Notebook: a nanobody on a coiled coil domain-containing protein from cyanobacteria

The surface under study is a long stretch of helix on the target, a coiled coil domain-containing protein from Cyanophyceae. The binder, a nanobody, lies across several helical segments and touches one loop residue near the chain's end. The surface is mixed: leucine, phenylalanine and tryptophan give it greasy patches, while lysines, acids, glutamines and asparagines surround them with charge and polarity. Every structure here, and every gain, loss or tie, is a computational estimate and not a measurement. Each design mutates the parent, meaning the best design so far, and replaces it only if predicted to bind better.

Target sequence: MMSTQTSMTSQIKQKSVEQKQAYEAKVKAQFEQLNAQIDELKAKAKQAKAEAAVKYESALEELYARRDATQLKLEELQQAGEDAWMELQSGFEKAWNELAQSFDNALKKLQ

Starting binder sequence: QVQLQESGGGLVQAGGSLRLSCAASGNIDSINSMGWYRQAPGKEREFVAAILQDGTTLYADSVKGRFTISRDNAKNTVYLQMNSLKPEDTAVYYCASNAGYYWGQGTQVTVSS

Predicted structure:
């Protein structure tokens, strides 16, 4: 009983580690791609005429603040143990959704 | 959670047209924007088009004037009408939402010369 229960507990823990690693890899890749788009957006804003650049400044500041908050939540998720990481997913998703809305708002102002 | 399902890919000759569809299901109230990305062999995934929550449409320069994104809110479906297709448009096309938090599995578009 003890060795069978210990073996099953080890298998469950290994599967949880694999699930965490897969989730982290996916959202890290997605975040890196969004970061590249944010950098491109900043470059486009810098090319705008001076008077237009003033109207984008507040939106870009909000965008970078949300980017930083999302990075911190990703780091929290990456540092979490196998037992805690799933509880951190909702916080990361919320931070991402706020970042996505700020990104959309910035895109609208630059169009 | 949100699931995205692409359809409509295939093989087409240059100059031809295809229409891609992306149906969203699950917690659709959490969706704020939807769009398309593509990845050609050996290249990084690149933005193609997006439709924002308020209906604003955005396009990559390489597809402006040839591709049109639209949305049917009653069906929770986004469409990409691709006209005047070029071999350079050959790629796996991915539906995405919330600036790339949710992704579909992709649909292959192959444009032959």
């Amino acid at each position: 009983m003890m060795s069978t229960q210990t073996s099953m507990t080890s298998q469950i823990k290994q599967k949880s580690v694999e699930q965490k690693q897969a989730y982290e890899a996916k959202v890290k890749a997605q975040f890196e791609q969004l970061n590249a788009q944010i950098d491109e957006l900043k470059a486009k804003a810098k090319q705008a005429k001076a008077e237009a650049a003033v109207k984008y400044e507040s939106a870009l500041e909000e965008l970078y603040a949300r980017r930083d908050a999302t990075q911190l939540k990703l780091e929290e998720l990456q540092q979490a143990g196998e037992d805690a990481w799933m509880e951190l997913q909702s916080g990361f998703e919320k931070a991402w959704n706020e970042l996505a809305q700020s990104f959309d708002n910035a895109l609208k102002k630059l169009q | 959670q949100v699931q995205l399902q692409e359809s409509g890919g295939g093989l087409v000759q240059a100059g031809g047209s295809l229409r891609l569809s992306c149906a969203a299901s699950g917690n659709i109230d959490s969706i704020n924007s939807m769009g398309w990305y593509r990845q050609a062999p050996g290249k990084e995934r690149e933005f193609v088009a997006a439709i924002l929550q308020d209906g604003t449409t955005l396009y990559a320069d390489s597809v402006k004037g040839r591709f049109t994104i639209s949305r049917d809110n009653a069906k929770n479906t986004v469409y990409l009408q691709m006209n005047s297709l070029k071999p350079e448009d050959t790629a796996v096309y991915y539906c995405a939402s919330n600036a790339g938090y949710y992704w579909g599995q992709g649909t292959q578009v192959t444009v032959s010369s």

Residues are counted sequentially along each chain, so the nanobody numbers follow no antibody scheme. In the starting model, the binder's third loop (CDR3) carries much of the contact. Binder Y101 lies against target F92, E93 and W96, hydrogen-bonds to Y23, and uses its backbone to reach Q30. Binder N98 contacts W96 and N97, A99 sits on L34 and A100, and Y102 hydrogen-bonds to E93. From the first loop (CDR1), N32 touches Q101 and S33 hydrogen-bonds to D104. From the second (CDR2), L52, D54, T56 and L58 gather around D104, L107, K108 and Q111.

With Y59N/Y102R in place, binding to the target is predicted to be stronger than for the parent, and the design becomes the new parent. Y59, in CDR2, has no steady target contact before the change; N59 gains a backbone hydrogen bond to Q111. In CDR3, Y102 gives up its hydrogen bond to E93, and R102 ends up near K26, a like charge that should not help by itself. The contacts don't show which mutation brings the gain.

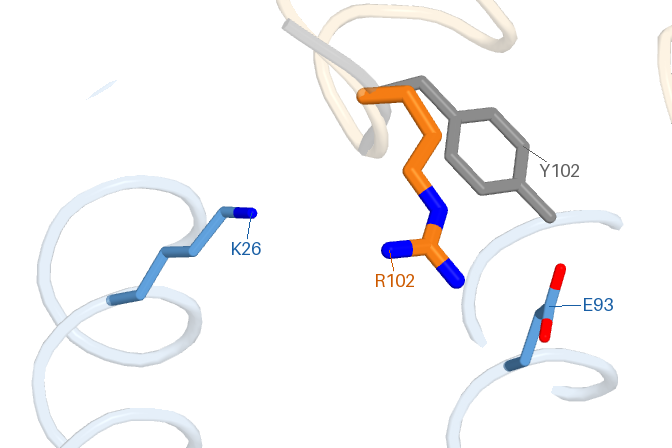
Close-up of Y102R, with the old side chain in gray, the new one in orange, and target residues K26 and E93 in blue. Here and below, any dashes link polar atoms that lie close in one sampled model; the text counts only contacts that most of the models share.

Note on L58A/Y101A: modelled binding goes down, by a large margin, and the parent stays. L58 in CDR2 rests on L107, K108 and Q111, while Y101 in CDR3 covers F92, E93 and W96 and bonds to Y23. With both cut back to alanine, the model finds no dependable placement for the binder. Losing two large side chains probably strips away too much contact, though the pair cannot say which loss matters more.

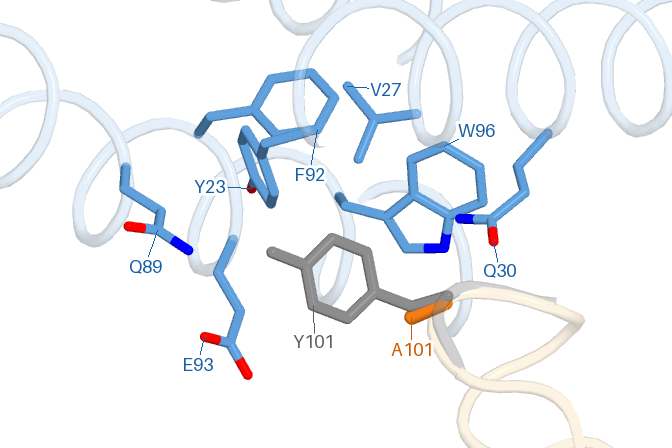
Close-up of Y101A, the variant laid onto the earlier design's pose, with target residues Y23, V27, Q30, Q89, F92, E93 and W96.

For the binder carrying N98D/R102H, the association with the target is predicted to be strongly disfavored relative to the parent, which is kept. Both residues are in CDR3. N98 makes a backbone hydrogen bond to W96 and another hydrogen bond to N97; R102 sits near K26. The new model is too uncertain for its contacts to be read. One possible reason is that aspartate puts a negative charge where a neutral amide had suited N97, but R102H changes too, so the blame stays shared.

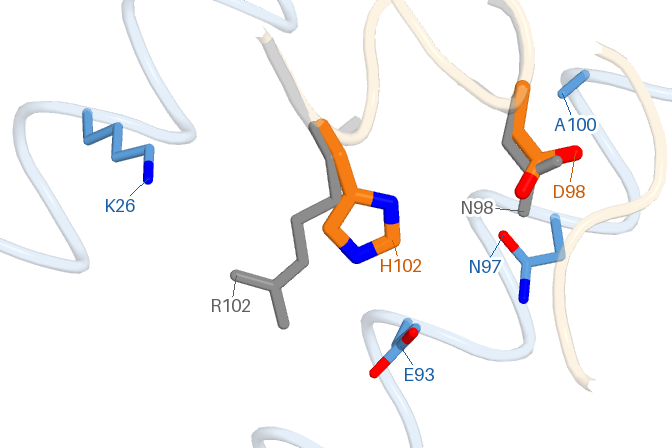
Close-up of N98D and R102H, the variant laid onto the earlier design's pose, with target residues K26, E93, N97 and A100.

With Y101F in place, binding to the target is predicted to be weaker than for the parent, a plain loss, and the mutation is dropped. F101 keeps the ring against F92, E93 and W96, and its backbone still bonds to Q30. What disappears is the hydrogen bond to Y23, since phenylalanine has no hydroxyl. That is the likeliest cause, although a salt bridge between binder D61 and target K44 also goes missing.

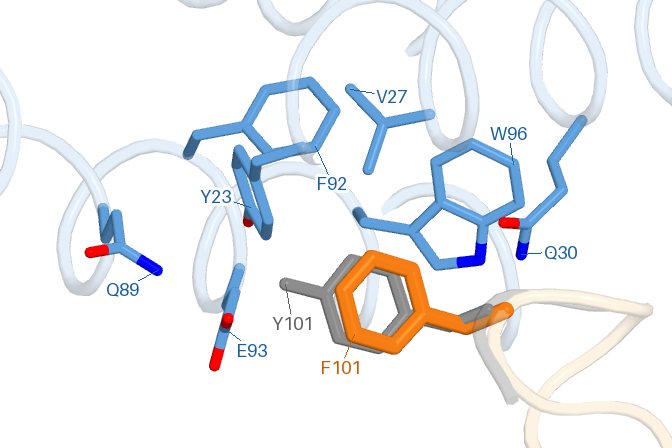
Close-up of Y101F, with target residues Y23, V27, Q30, Q89, F92, E93 and W96.

Note on A99V: computed binding goes up, and V99 joins Y59N and Y102R in the new parent. In CDR3, A99 touches only A100; V99 reaches L34, A100 and F103. The larger hydrophobic side chain probably covers more of this greasy patch. The gain comes even though the N59 bond to Q111 and the D61 salt bridge to K44 both vanish, which suggests that neither is essential.

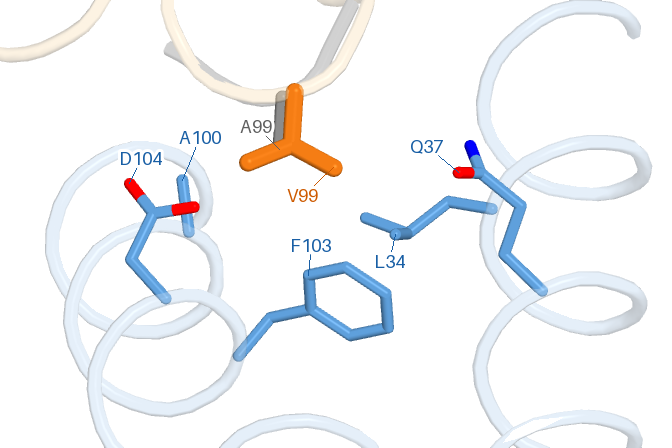
Close-up of A99V, with target residues L34, Q37, A100, F103 and D104.

For the binder carrying L52H/T56H, the association with the target is expected to be far less favorable than for the parent, which stands. Both positions are in CDR2: L52 lies on D104 and K108, and T56 touches K108. With two histidines there, the binder can no longer be placed with confidence. Swapping a greasy leucine and a small threonine for bulkier polar rings may disrupt the fit, but the two effects cannot be separated here.

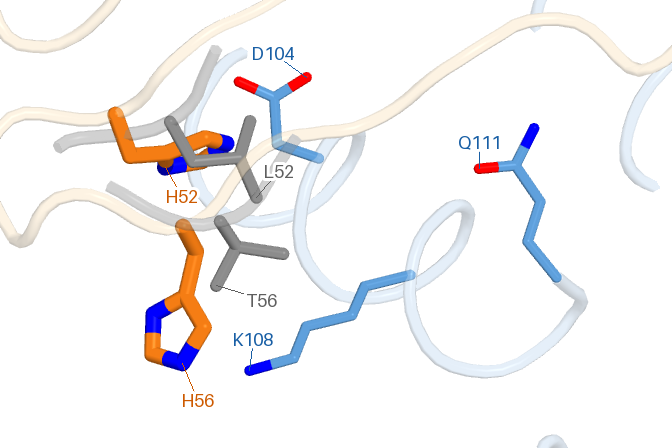
Close-up of L52H and T56H, with target residues D104, K108 and Q111.

With L58T in place, binding to the target is predicted to be much weaker than for the parent, and leucine stays. L58 in CDR2 rests on L107 and Q111, and the threonine version yields no trustworthy pose. Threonine is smaller and carries a hydroxyl, so it is probably a poorer partner for the hydrophobic L107.

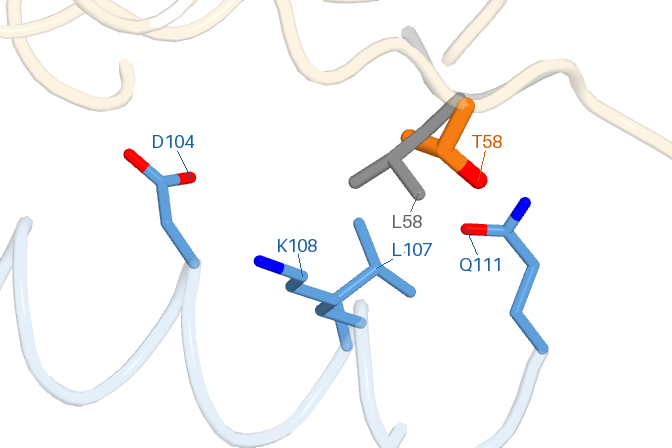
Close-up of L58T, the variant laid onto the earlier design's pose, with target residues D104, L107, K108 and Q111.

Note on L58S: modelled binding goes down, again by a large margin, and the parent is unchanged. The starting contacts are the same, L107 and Q111, and once more the binder's placement cannot be trusted. Serine is smaller still and just as polar in character, so the same inference holds: little hydrophobic surface is left to cover L107.

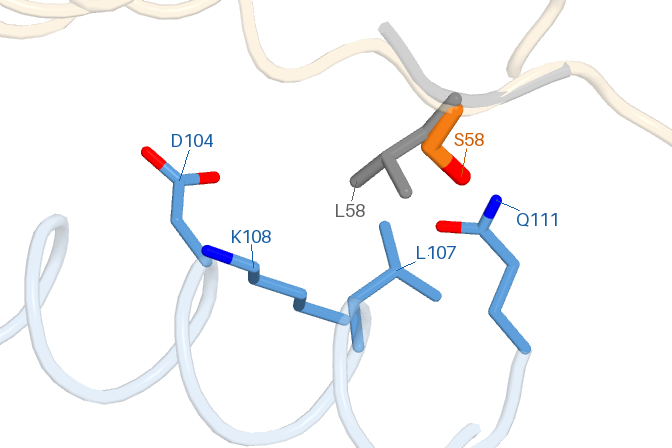
Close-up of L58S, the variant laid onto the earlier design's pose, with target residues D104, L107, K108 and Q111.

For the binder carrying L58V, the association with the target is predicted to be favored over the parent, and V58 is carried forward with the earlier mutations. Like the leucine, V58 sits on L107 and Q111. Valine remains fully hydrophobic, which fits its being tolerated where threonine and serine are not. Why it should beat leucine is not explained by the contacts, which are the same.

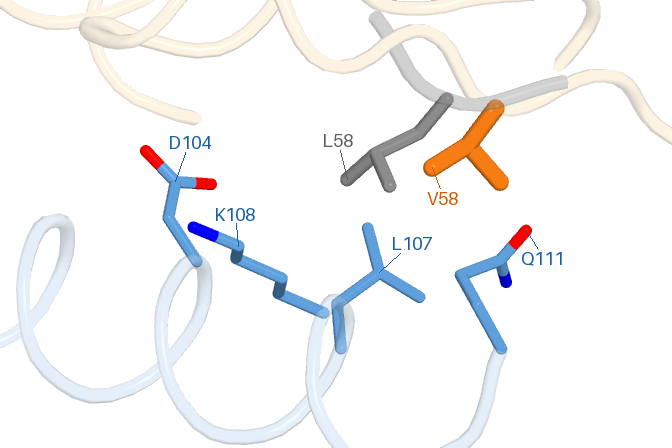
Close-up of L58V, with target residues D104, L107, K108 and Q111.

With S33R in place, binding to the target is predicted to be far weaker than for the parent, so S33 stays. This CDR1 serine hydrogen-bonds to D104. Arginine's positive charge might seem welcome beside an aspartate, yet the model gives no reliable pose. Size is the likelier problem: arginine is much longer than serine and may not fit the space.

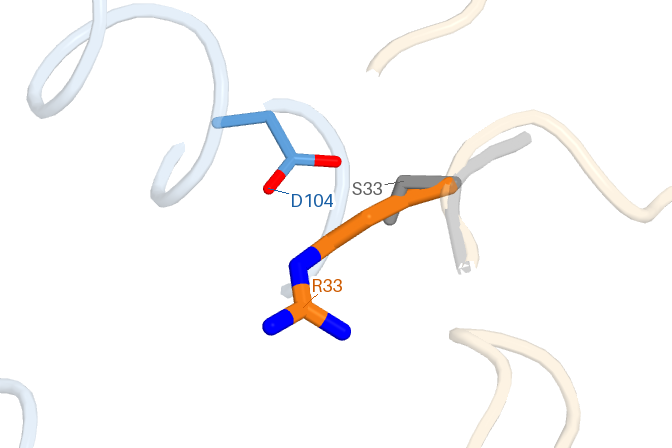
Close-up of S33R, the variant laid onto the earlier design's pose, with target residue D104.

Note on T56S: computed binding drops sharply, and the mutation is not kept. In the parent, T56 in CDR2 only grazes K108. S56 has no lasting contact with the target, and the whole binder takes up a different position. The change removes just one methyl group, and so slight a contact does not account for so large a loss.

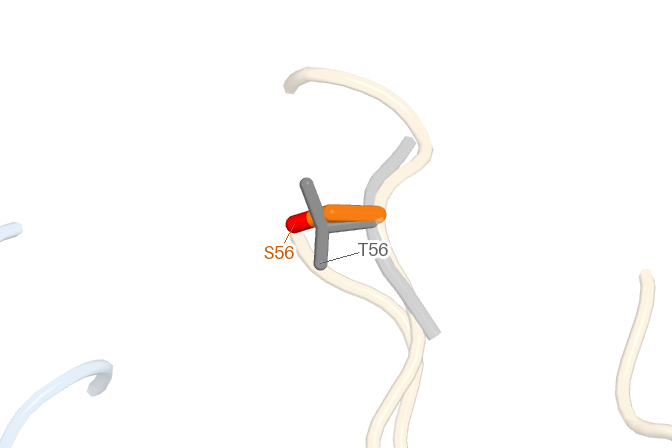
Close-up of T56S, the old binder laid onto the new pose, where no target residue is close enough to be drawn.

For the binder carrying N32L, the association with the target is predicted to be heavily disfavored relative to the parent, which remains. N32 in CDR1 both touches Q101 and hydrogen-bonds to it. L32 makes no steady contact, and the binder moves away from its earlier position. Leucine cannot offer the side-chain hydrogen bond that asparagine shares with the polar Q101, a probable reason for the loss.

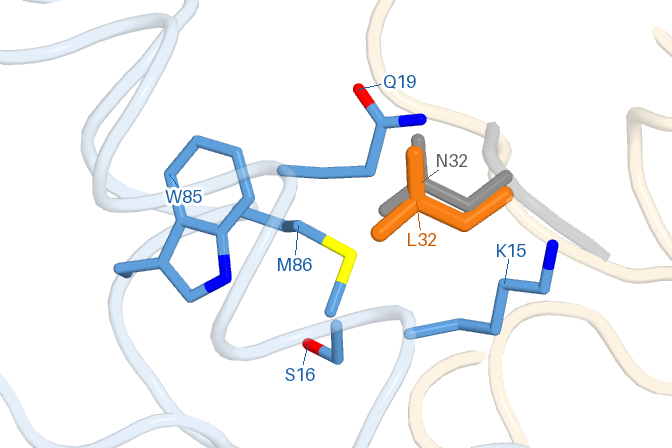
Close-up of N32L, the old binder laid onto the new pose, with target residues K15, S16, Q19, W85 and M86.

With N32L/L52I in place, binding to the target is predicted to be much weaker than for the parent, and neither mutation is carried on. L32 now makes only a faint contact with Q37, and I52 loses the hold that L52 has on D104. The binder's position shifts again, and V58 no longer touches Q111. N32L is already costly alone, so the lost bond to Q101 may be enough; this pair says little about L52I.

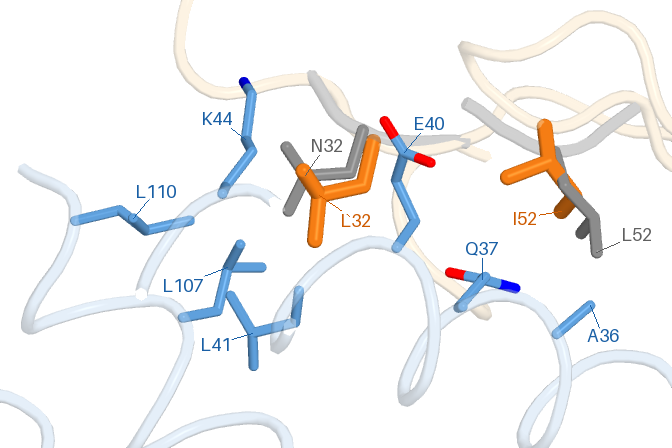
Close-up of N32L and L52I, the old binder laid onto the new pose, with target residues A36, Q37, E40, L41, K44, L107 and L110.

Note on D54H: modelled binding goes down by a wide margin, and the parent keeps its aspartate. D54 in CDR2 forms a salt bridge with K108. Histidine cannot supply the negative charge that pairs with this lysine, which probably explains the damage. No confident placement emerges, so any new contacts are unknown.

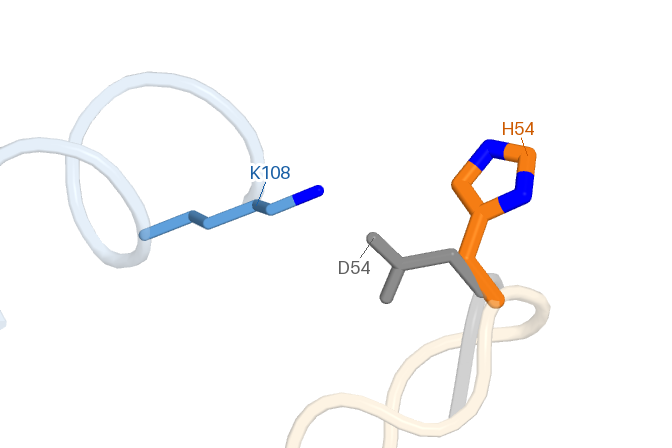
Close-up of D54H, the variant laid onto the earlier design's pose, with target residue K108.

For the binder carrying L52I, the association with the target is predicted to be on par with the parent. With no gain to justify a change, L52 stays. I52 touches D104 just as L52 does, and T56 now rests on K108 as well. Leucine and isoleucine are close in size and equally greasy, which likely explains the tie. It also suggests that N32L does most of the harm in the earlier pair.

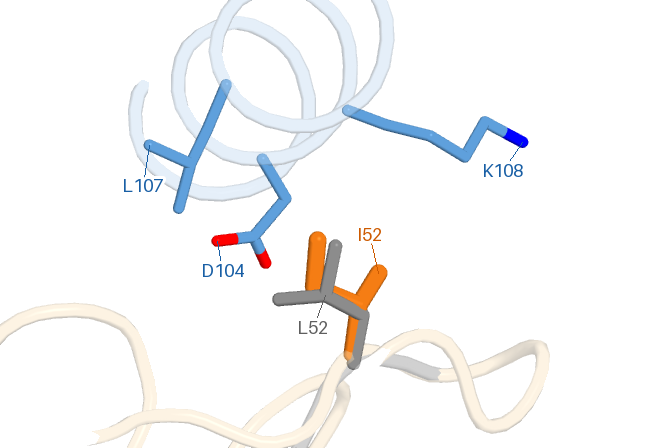
Close-up of L52I, with target residues D104, L107 and K108.

With Y101R in place, binding to the target is predicted to be far weaker than for the parent, and the tyrosine stays. Y101 holds F92, E93 and W96, bonds to Y23, and reaches Q30 through its backbone. R101 keeps no steady contact, the binder shifts, and W103 comes off Q30. Arginine has length and charge but no aromatic ring, so it is probably a poor replacement beside F92 and W96.

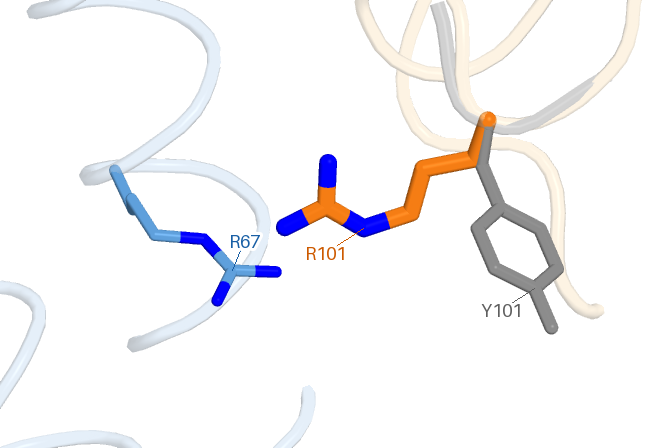
Close-up of Y101R, the old binder laid onto the new pose, with target residue R67.

The best design overall is therefore the one carrying Y59N, Y102R, A99V and L58V. Its predicted binding is far stronger than that of the starting binder, and its modelled interface is confident.

Final binder sequence: QVQLQESGGGLVQAGGSLRLSCAASGNIDSINSMGWYRQAPGKEREFVAAILQDGTTVNADSVKGRFTISRDNAKNTVYLQMNSLKPEDTAVYYCASNVGYRWGQGTQVTVSS

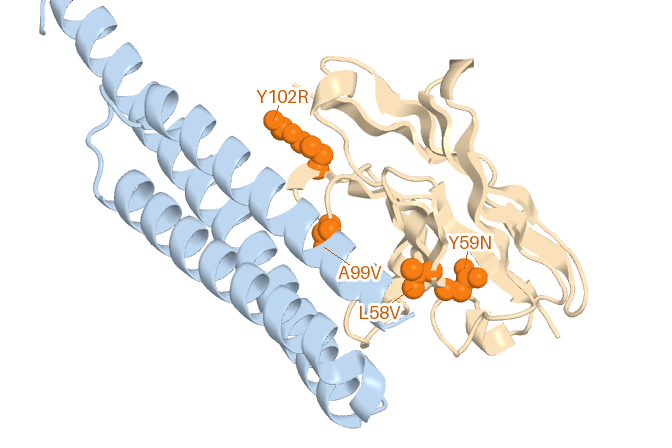
The whole final complex, with the target in pale blue, the binder in pale orange, and the side chains that differ from the start as orange spheres.

What this target wants, as far as the predictions go, is a binder that matches greasy with greasy and meets each polar or charged spot with a suitable partner. Position 101 favors tyrosine: the ring covers F92 and W96, and the hydroxyl reaches Y23. Phenylalanine is a plain step down and arginine a large one. Position 99 favors valine over alanine, against L34, A100 and F103. Position 58 favors a hydrophobic side chain on L107, with valine ahead of leucine; threonine and serine are best avoided. Position 52 accepts leucine or isoleucine over D104.

Among the polar positions, D54 should keep its negative charge for K108, N32 its amide for Q101, and S33 its small size beside D104. T56 is best left alone, though its contacts don't say why. N98 looks worth keeping for W96 and N97, but its only test came together with R102H, so that advice is tentative. The same caution applies to N59 and R102, which arrived together: the pair is favored, but neither has been shown to help alone, and R102 sits near the like-charged K26.